# Mutating an antibody Fv against an ABM domain-containing protein

The target is an ABM domain-containing protein from Eubacteriales: MLTWNVTYHTKPGQRTAFYEALTQLGVRENSLQEEGSVKYDYYFDAQDPNALLLVETWTEPALQEAHCQTELFARLQVLKVKYCADVTIDKFNY

The starting Fv, numbered sequentially along each chain, is: VH: EVQLVQSGAEVKKPGSSVKVSCKASGYTFTSHYISWVRQAPGQGLEWMGEIRPRRGQTYYAQKFQGRVTITADESTSTAYMELSSLRSEDTAVYYCARVDSFWAGPILYWGQGTLVTVSS VL: NFMLTQPHSVSESPGKTVTISCTRSSGNIASNFVQWYQQRPGSAPTTVIYRFSERMSGVPDRFSGSIDSSSNSASLTISGLKTEDEADYYCQSNNISRNIMVFGGGTKLTVL

Computed backbone of the complex, before any changes:
Amino acid sequence: MLTWNVTYHTKPGQRTAFYEALTQLGVRENSLQEEGSVKYDYYFDAQDPNALLLVETWTEPALQEAHCQTELFARLQVLKVKYCADVTIDKFNY
Amino acid sequence: EVQLVQSGAEVKKPGSSVKVSCKASGYTFTSHYISWVRQAPGQGLEWMGEIRPRRGQTYYAQKFQGRVTITADESTSTAYMELSSLRSEDTAVYYCARVDSFWAGPILYWGQGTLVTVSS
Amino acid sequence: NFMLTQPHSVSESPGKTVTISCTRSSGNIASNFVQWYQQRPGSAPTTVIYRFSERMSGVPDRFSGSIDSSSNSASLTISGLKTEDEADYYCQSNNISRNIMVFGGGTKLTVL
């Protein structure tokens, strides 16, 4: 089992627009259909209005690596450049 | 102004260890990863590993796993790279570099380099 | 894991345009940002392009970066070549899933 806590540090005032773009791209729904996907959920940070947390969980590390090779992930990179100032990732194997 | 100042050149014998320091200034030390990259004479850039100083999370290139140890001291804003069981092919210039905070993002600032010569 | 392949050397005359390629062996070039570093003899590398195409502050606009999905590659293009552009150039990208940084083998640019 692998969980990533991905924190998107959006540009000032861009969190809602970023989340709406992720929703229109269908990132969550399509990621959950991938082999080994267990969880793919977004959370708004209660204290920082420019922080969006993704918690993604995969049954095996190799299946998360395959997720990073998809066309969906490549389109996600475009959205990250447009809306985010930074992205940080905390990785947990269990 | 962001600066990464490394320790001086070293001459080592095969089988020994070397520990290179990298003192960072001009930014909040714990806010960025420090990466270590080496370059043998006439060769390309080779990534060795990196550390996020705040929590001491480390990541190593497979080639160096078991021989390299990267550490950080928040109180002195200094990162360290230790390479053990030195061989002649470990002769190289060793660079520390500050990785921008964007998910394995670019290196924007490089240290001046530290020449390590391994000779018998 | 993937490799980044660059030509060993390229050469071109002053005032002309050169393109240095960086081909990714597996996966998708667009999945991970590509950076370009310049290294003059005896010096530490410096960053010229990051995030595929963004120029580092102070880098002339004759330096540009791009990617091409059909060839699975990134390119550094230098127009209006000057003798001061003679250097080694490295592309770099990361494998986020494996927490590793990958460098291309480097390209020696000669300005004749």

All structures and binding changes here are computed predictions, not laboratory measurements.

## Heavy Ser101His

Is this binder improved by heavy Ser101His? It appears not; predicted binding worsens. The serine, in CDR-H3, hydrogen-bonds to Asp86 on a target strand. The variant cannot be placed reliably, perhaps because histidine's ring is too bulky for a spot that suits a small hydroxyl. The starting design remains the reference, the best so far.

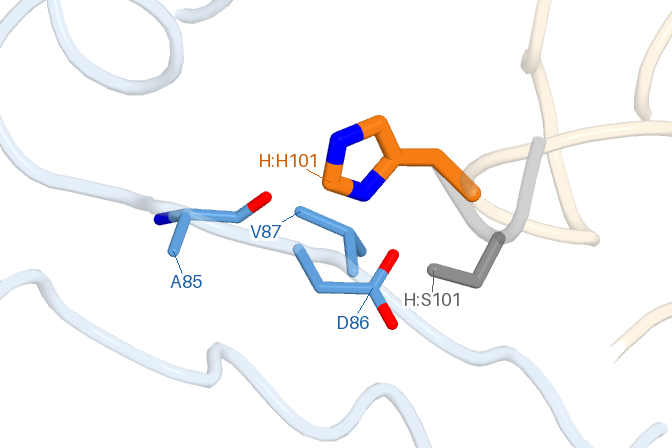
Heavy Ser101His, with the old side chain gray, the new one orange, and target Ala85, Asp86 and Val87 blue. The close-ups each come from a single predicted structure, whose polar contacts are dashed; a bond that most other predictions lack is treated as absent in the text.

## Heavy Tyr33Asp and Phe102Tyr

Can you order heavy Tyr33Asp with Phe102Tyr without worrying about losing binding? No, binding is predicted to drop. In the reference, Tyr33 in CDR-H1 grazes target Ile89, while Phe102 in CDR-H3 lies against target Ala85, Asp86 and Val87, with a backbone hydrogen bond to Asp86. The variant has no dependable pose, and neither mutation can be blamed alone.

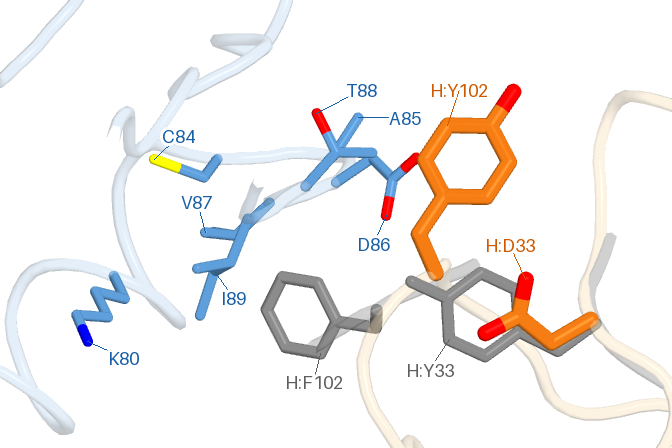
Heavy Tyr33Asp and Phe102Tyr, with target Ala85, Asp86, Val87 and Ile89.

## Heavy Arg54Lys and Phe102Tyr

Is heavy Arg54Lys with Phe102Tyr likely to strengthen binding? Yes, predicted binding improves, and this variant becomes the reference. Position 54 in CDR-H2 makes no lasting contact with either side chain, and Tyr102 gives up phenylalanine's contacts to brush target Ile89. These contacts do not explain the gain. Since tyrosine is acceptable here, heavy Asp33 may have been the previous variant's problem.

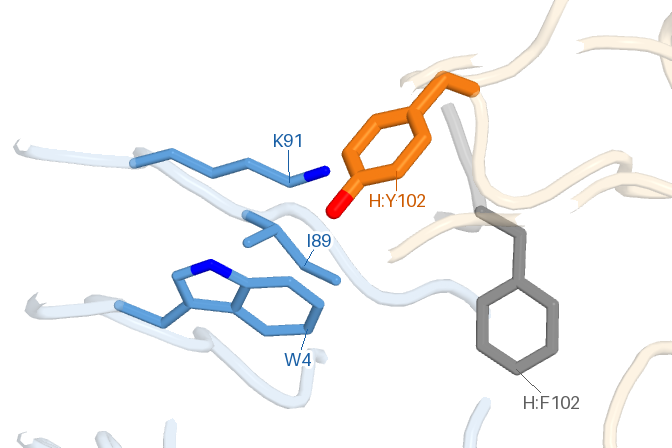
Heavy Phe102Tyr, with target Trp4, Ile89 and Lys91.

## Heavy Arg55Lys and light Asn95His

Will heavy Arg55Lys with light Asn95His let the binder engage the target more strongly? No, less strongly, according to the prediction. Lys55 in CDR-H2 keeps arginine's salt bridge to target Asp90. In CDR-L3, His95 rests against target Glu65 where asparagine made a hydrogen bond. Elsewhere, heavy Trp103 gains packing with target Ile89, and light Asn99 loses packing with target Lys91. The missing hydrogen bond is a plausible cause, though not an isolated one.

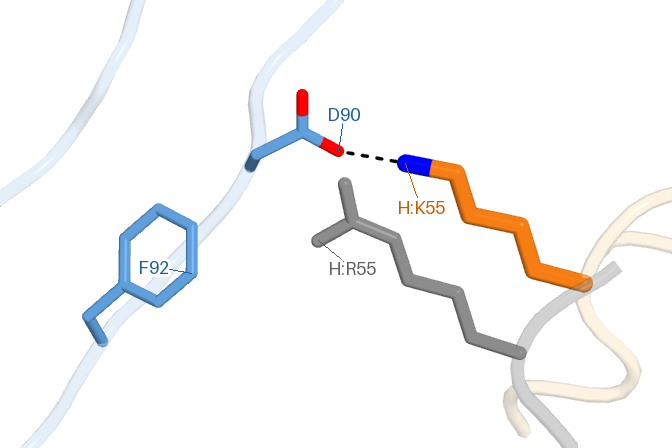
Heavy Arg55Lys, with target Asp90 and Phe92.

## Light Ser31Lys and Phe33Asn

What do light Ser31Lys and Phe33Asn do to affinity? They greatly reduce predicted affinity. Both sit in CDR-L1. Ser31 hydrogen-bonds to the backbone of target Cys68, touches Phe73 and bonds to Gln77 through its own backbone, while Phe33 covers target Gln77 and Val81. No reliable pose emerges for the variant. Lysine may crowd a tight site, and asparagine offers little nonpolar surface.

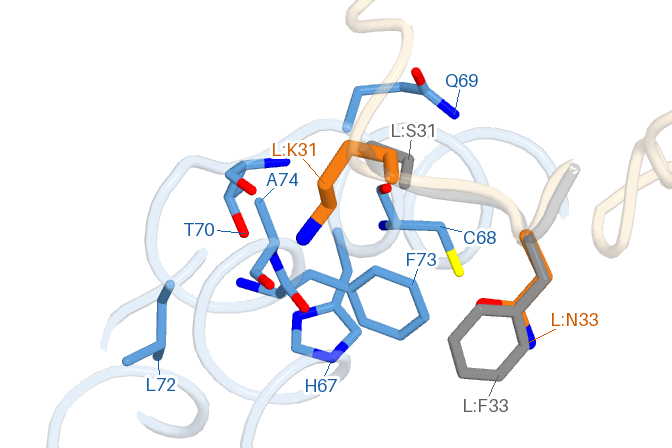
Light Ser31Lys and Phe33Asn, with target Cys68, Gln69, Thr70 and Phe73.

## Light Phe33Tyr

Is light Phe33Tyr predicted to strengthen or weaken binding? It is predicted to weaken it sharply. The mutation adds only a hydroxyl to the ring lying on target Gln77 and Val81, yet the binder's placement becomes uncertain. This helical patch may offer that polar group neither room nor a partner.

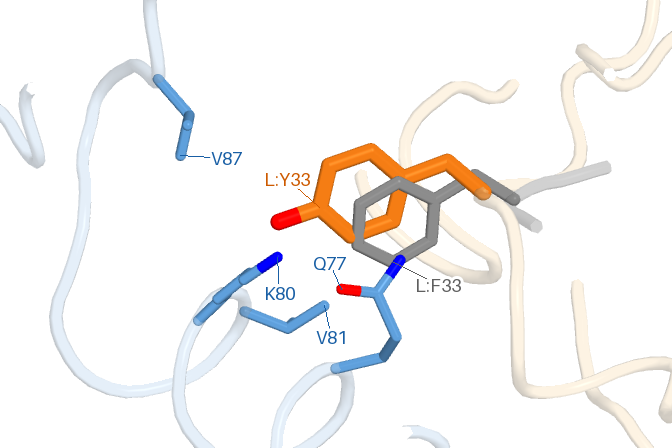
Light Phe33Tyr, with target Gln77, Lys80, Val81 and Val87.

## Light Phe33Ser and Arg51Phe

Is the binder improved by light Phe33Ser with Arg51Phe? It appears not; modelled binding is far worse. Serine removes the ring that covers target Gln77 and Val81, while Arg51 in CDR-L2 only skims target Ala85. The variant's contacts cannot be read with confidence, but a new ring at 51 apparently does not make up for losing the one at 33.

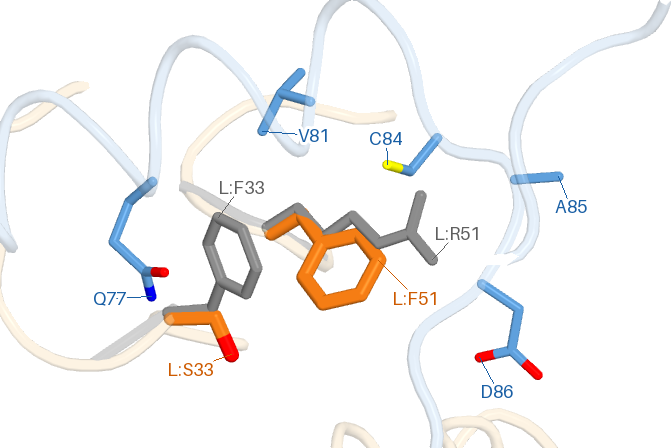
Light Phe33Ser and Arg51Phe, with target Gln77, Val81 and Ala85.

## Light Arg98Asn

Can you order light Arg98Asn without risking binding? No, a large drop is expected. Arg98 in CDR-L3 lies along Glu65 on a target helix and forms a salt bridge with it. Asparagine is shorter and neutral, and the variant finds no convincing pose, which suggests that charge, reach or both matter here.

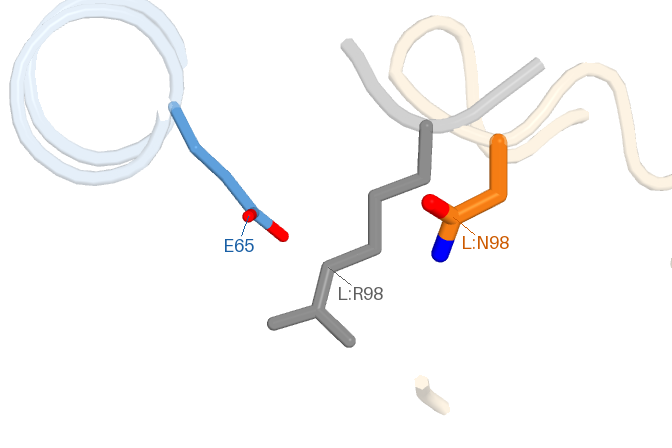
Light Arg98Asn, with target Glu65.

## Light Asn99Asp

Is light Asn99Asp likely to strengthen binding? Yes, the prediction improves, and the mutation joins the reference. Asn99 in CDR-L3 touches and hydrogen-bonds to target Lys91. Aspartate, almost the same shape but negatively charged, makes a salt bridge instead. That pairing seems to outweigh the loss of the bridge between heavy Arg55 and target Asp90.

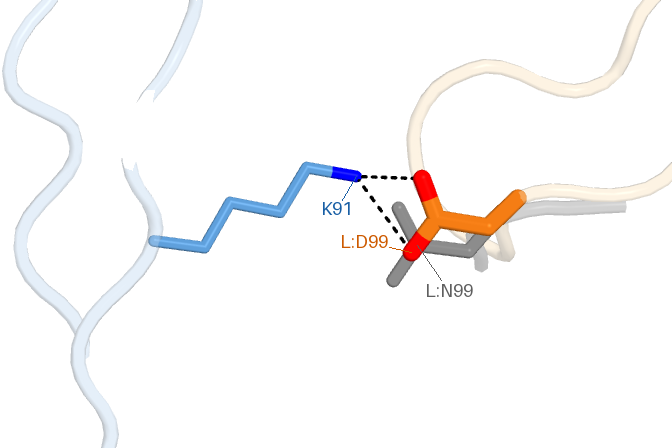
Light Asn99Asp, with target Lys91.

## Heavy Ile107Phe

Will heavy Ile107Phe let the binder engage more strongly? Yes, more strongly in the prediction, so it is carried forward. Neither side chain at this CDR-H3 position holds a target contact, so the effect is probably indirect. Light Ser31 gains a hydrogen bond to the backbone of target Thr70, light Ser97 gains packing with target Trp4, and light Asn32 replaces light Arg24 in hydrogen-bonding to target Gln69.

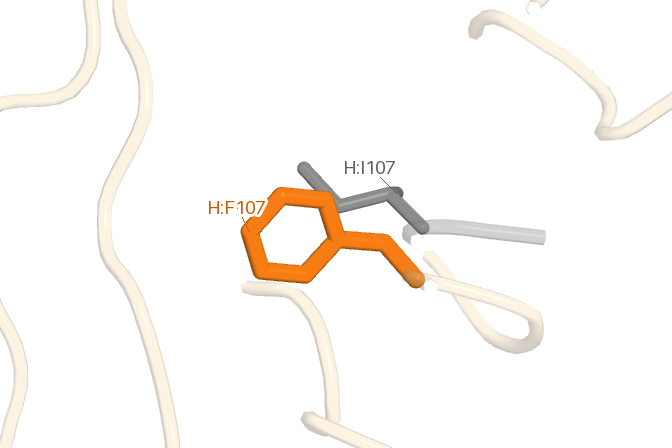
Heavy Ile107Phe, with no target residue close enough to draw.

## Light Asn32Leu and Arg51His

What do light Asn32Leu and Arg51His do to affinity? They lower computed affinity. In CDR-L1, leucine cannot make asparagine's hydrogen bond to target Gln69 and only grazes Cys68, Phe73 and Gln77. His51 barely reaches target Val81, which arginine packs against in the reference. Light Asn28 also rearranges its hydrogen bonds, and heavy Ser101 loses its bond to target Asp86. Either mutation could be responsible.

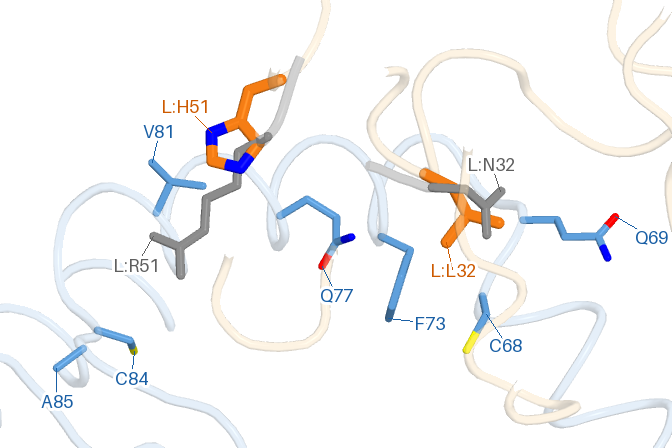
Light Asn32Leu and Arg51His, with target Cys68, Gln69, Phe73, Gln77 and Val81.

## Heavy Arg52Asp and light Ile96Pro

Is heavy Arg52Asp with light Ile96Pro predicted to strengthen or weaken binding? It is predicted to weaken it greatly. Reversing the charge at 52 in CDR-H2 removes a salt bridge to target Asp90. In CDR-L3, proline keeps the backbone hydrogen bond to target Lys91 but loses isoleucine's hydrophobic contact with Trp4 and Ile89. CDR-L1 also sheds contacts with target Gln69 and Thr70. Both mutations plausibly contribute.

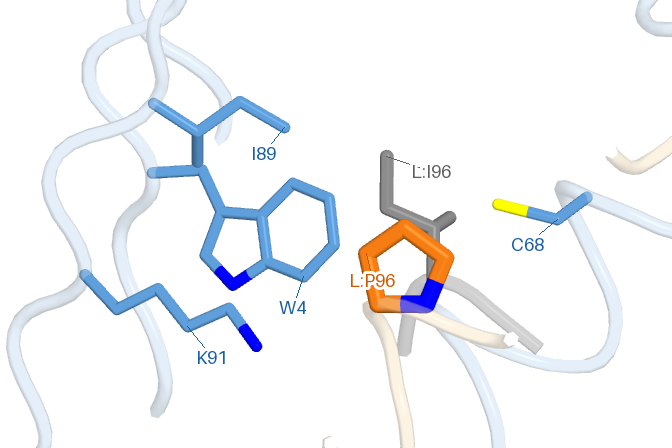
Light Ile96Pro, with target Trp4, Cys68, Ile89 and Lys91.

## Light Ser31Gly and Ser97Tyr

Is the binder improved by light Ser31Gly with Ser97Tyr? It appears not; predicted binding falls steeply. Gly31 keeps the backbone bond to target Gln77 but loses Thr70 and Phe73. In CDR-L3, Ser97 touches target Trp4 and Glu65 and hydrogen-bonds to Gln64; tyrosine instead meets Trp4, Cys68, Phe73 and Ile89 and bonds to Lys80 and Lys91.

The pose shifts, with heavy Trp103 gaining contacts while light Asn28 loses its hold on target Gln69. The larger side chain may win its new contacts by displacing the binder, though glycine's flexibility could also matter.

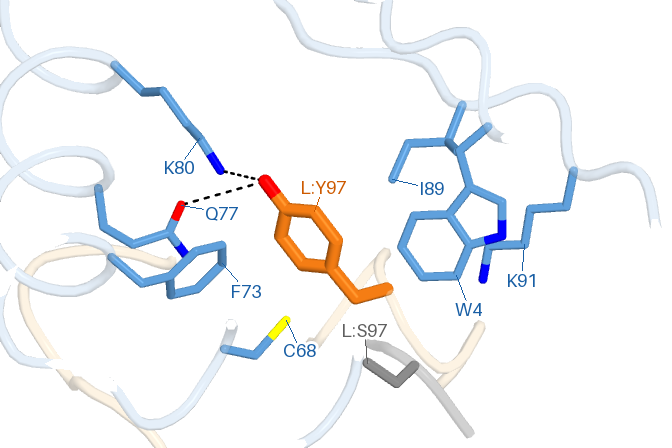
Light Ser97Tyr, with target Trp4, Cys68, Phe73, Lys80, Ile89 and Lys91.

## Heavy Asp100Glu and Ala104Ser

Can you order heavy Asp100Glu with Ala104Ser without fear of losing binding? Yes, binding is expected to improve, and both enter the reference. Neither CDR-H3 position touches the target consistently, before or after, so contacts leave the gain unexplained. A longer acid and an added hydroxyl might adjust the loop's shape.

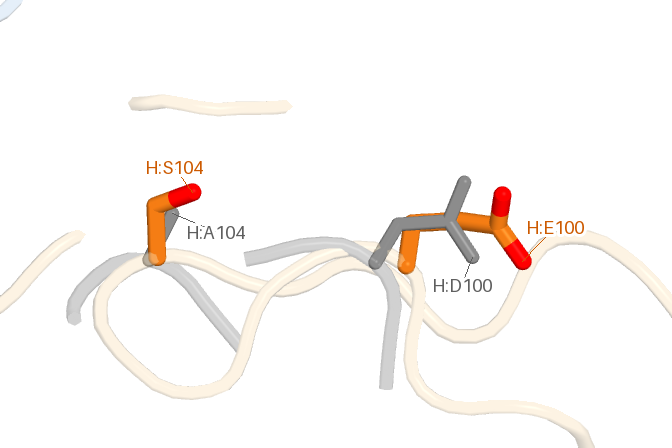
Heavy Asp100Glu and Ala104Ser, with no target residue close enough to draw.

## Light Glu54Pro and Asp99Arg

Is light Glu54Pro with Asp99Arg likely to strengthen binding? No, modelled binding is much weaker. Glu54 in CDR-L2 only brushes target Val81, whereas Asp99 holds the salt bridge to target Lys91. The variant has no trustworthy pose. Arginine would set two positive charges together, a likely cost, although proline may also distort its loop.

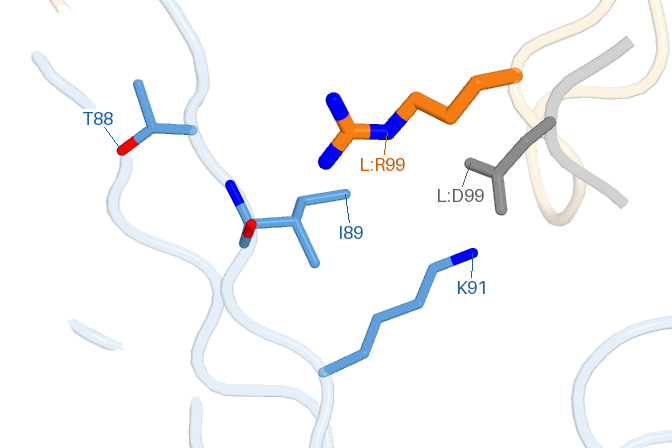
Light Asp99Arg, with target Thr88, Ile89 and Lys91.

## Light Ile100Val

Will light Ile100Val let the binder engage more strongly? No, less strongly, as computed. Neither residue at this CDR-L3 position makes a persistent target contact, so the interface offers no explanation. Isoleucine's extra carbon may help support the loop.

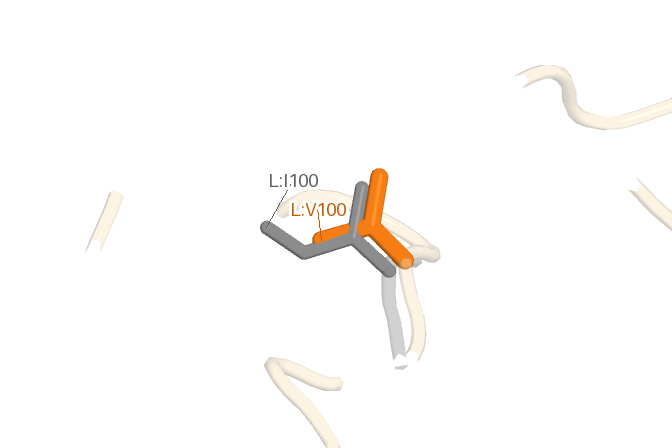
Light Ile100Val, with no target residue close enough to draw.

## Light Asn32Lys

What does light Asn32Lys do to affinity? It cuts predicted affinity severely. Asparagine's hydrogen bond to target Gln69 gives way to glancing contacts with Cys68, Gln69 and Gln77. Light Phe33 also loses its packing with target Gln77, and light Ile96 with target Ile89. The long, charged side chain seems to unsettle its neighbors as well as forfeit the bond.

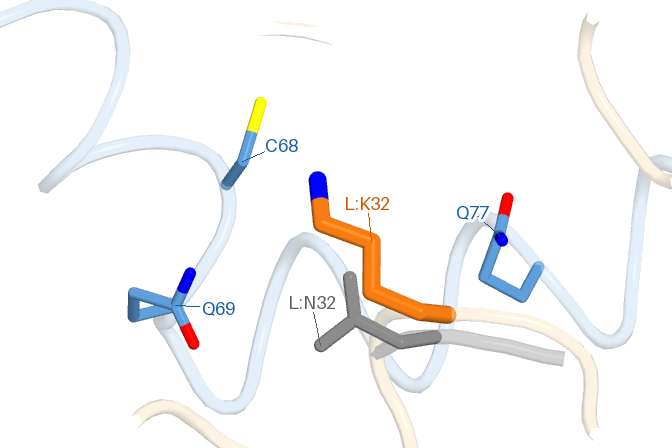
Light Asn32Lys, with target Cys68, Gln69 and Gln77.

## What this target wants from a binder

The best design carries heavy Arg54Lys, Asp100Glu, Phe102Tyr, Ala104Ser and Ile107Phe, plus light Asn99Asp. It has a confidently modelled interface and is predicted to bind far better than the starting Fv.

Its sequence is: VH: EVQLVQSGAEVKKPGSSVKVSCKASGYTFTSHYISWVRQAPGQGLEWMGEIRPKRGQTYYAQKFQGRVTITADESTSTAYMELSSLRSEDTAVYYCARVESYWSGPFLYWGQGTLVTVSS VL: NFMLTQPHSVSESPGKTVTISCTRSSGNIASNFVQWYQQRPGSAPTTVIYRFSERMSGVPDRFSGSIDSSSNSASLTISGLKTEDEADYYCQSNNISRDIMVFGGGTKLTVL

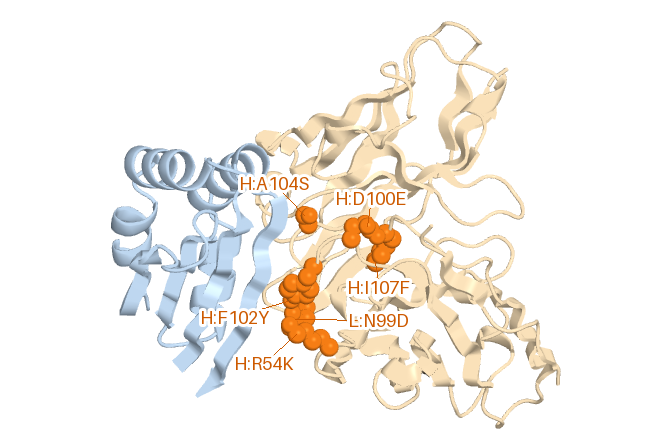
The whole final complex, with the target pale blue, the binder pale orange, and side chains that differ from the start as orange spheres.

The predictions favor complementary charges: light Arg98 against target Glu65, light Asp99 against target Lys91, and heavy Arg52 and Arg55 against target Asp90, which both reach in the best design. Single mutations support the first two pairings.

They also favor compact hydrogen-bonding side chains, most clearly heavy Ser101 at target Asp86 and light Asn32 at target Gln69. Light Ser31, Asn95 and Ser97 fit the pattern, though they change only in paired mutations. Nonpolar packing comes from light Phe33 on target Gln77 and Val81, light Ile96 on target Trp4 and Ile89, and heavy Trp103, never mutated here, on target Lys80, Asp86 and Val87.

The predictions argue against reversing the paired charges, enlarging the small polar residues, or replacing light Phe33, even with tyrosine. Positions off the contact surface count too, with heavy Phe107, heavy Glu100 together with Ser104, and light Ile100 all preferred.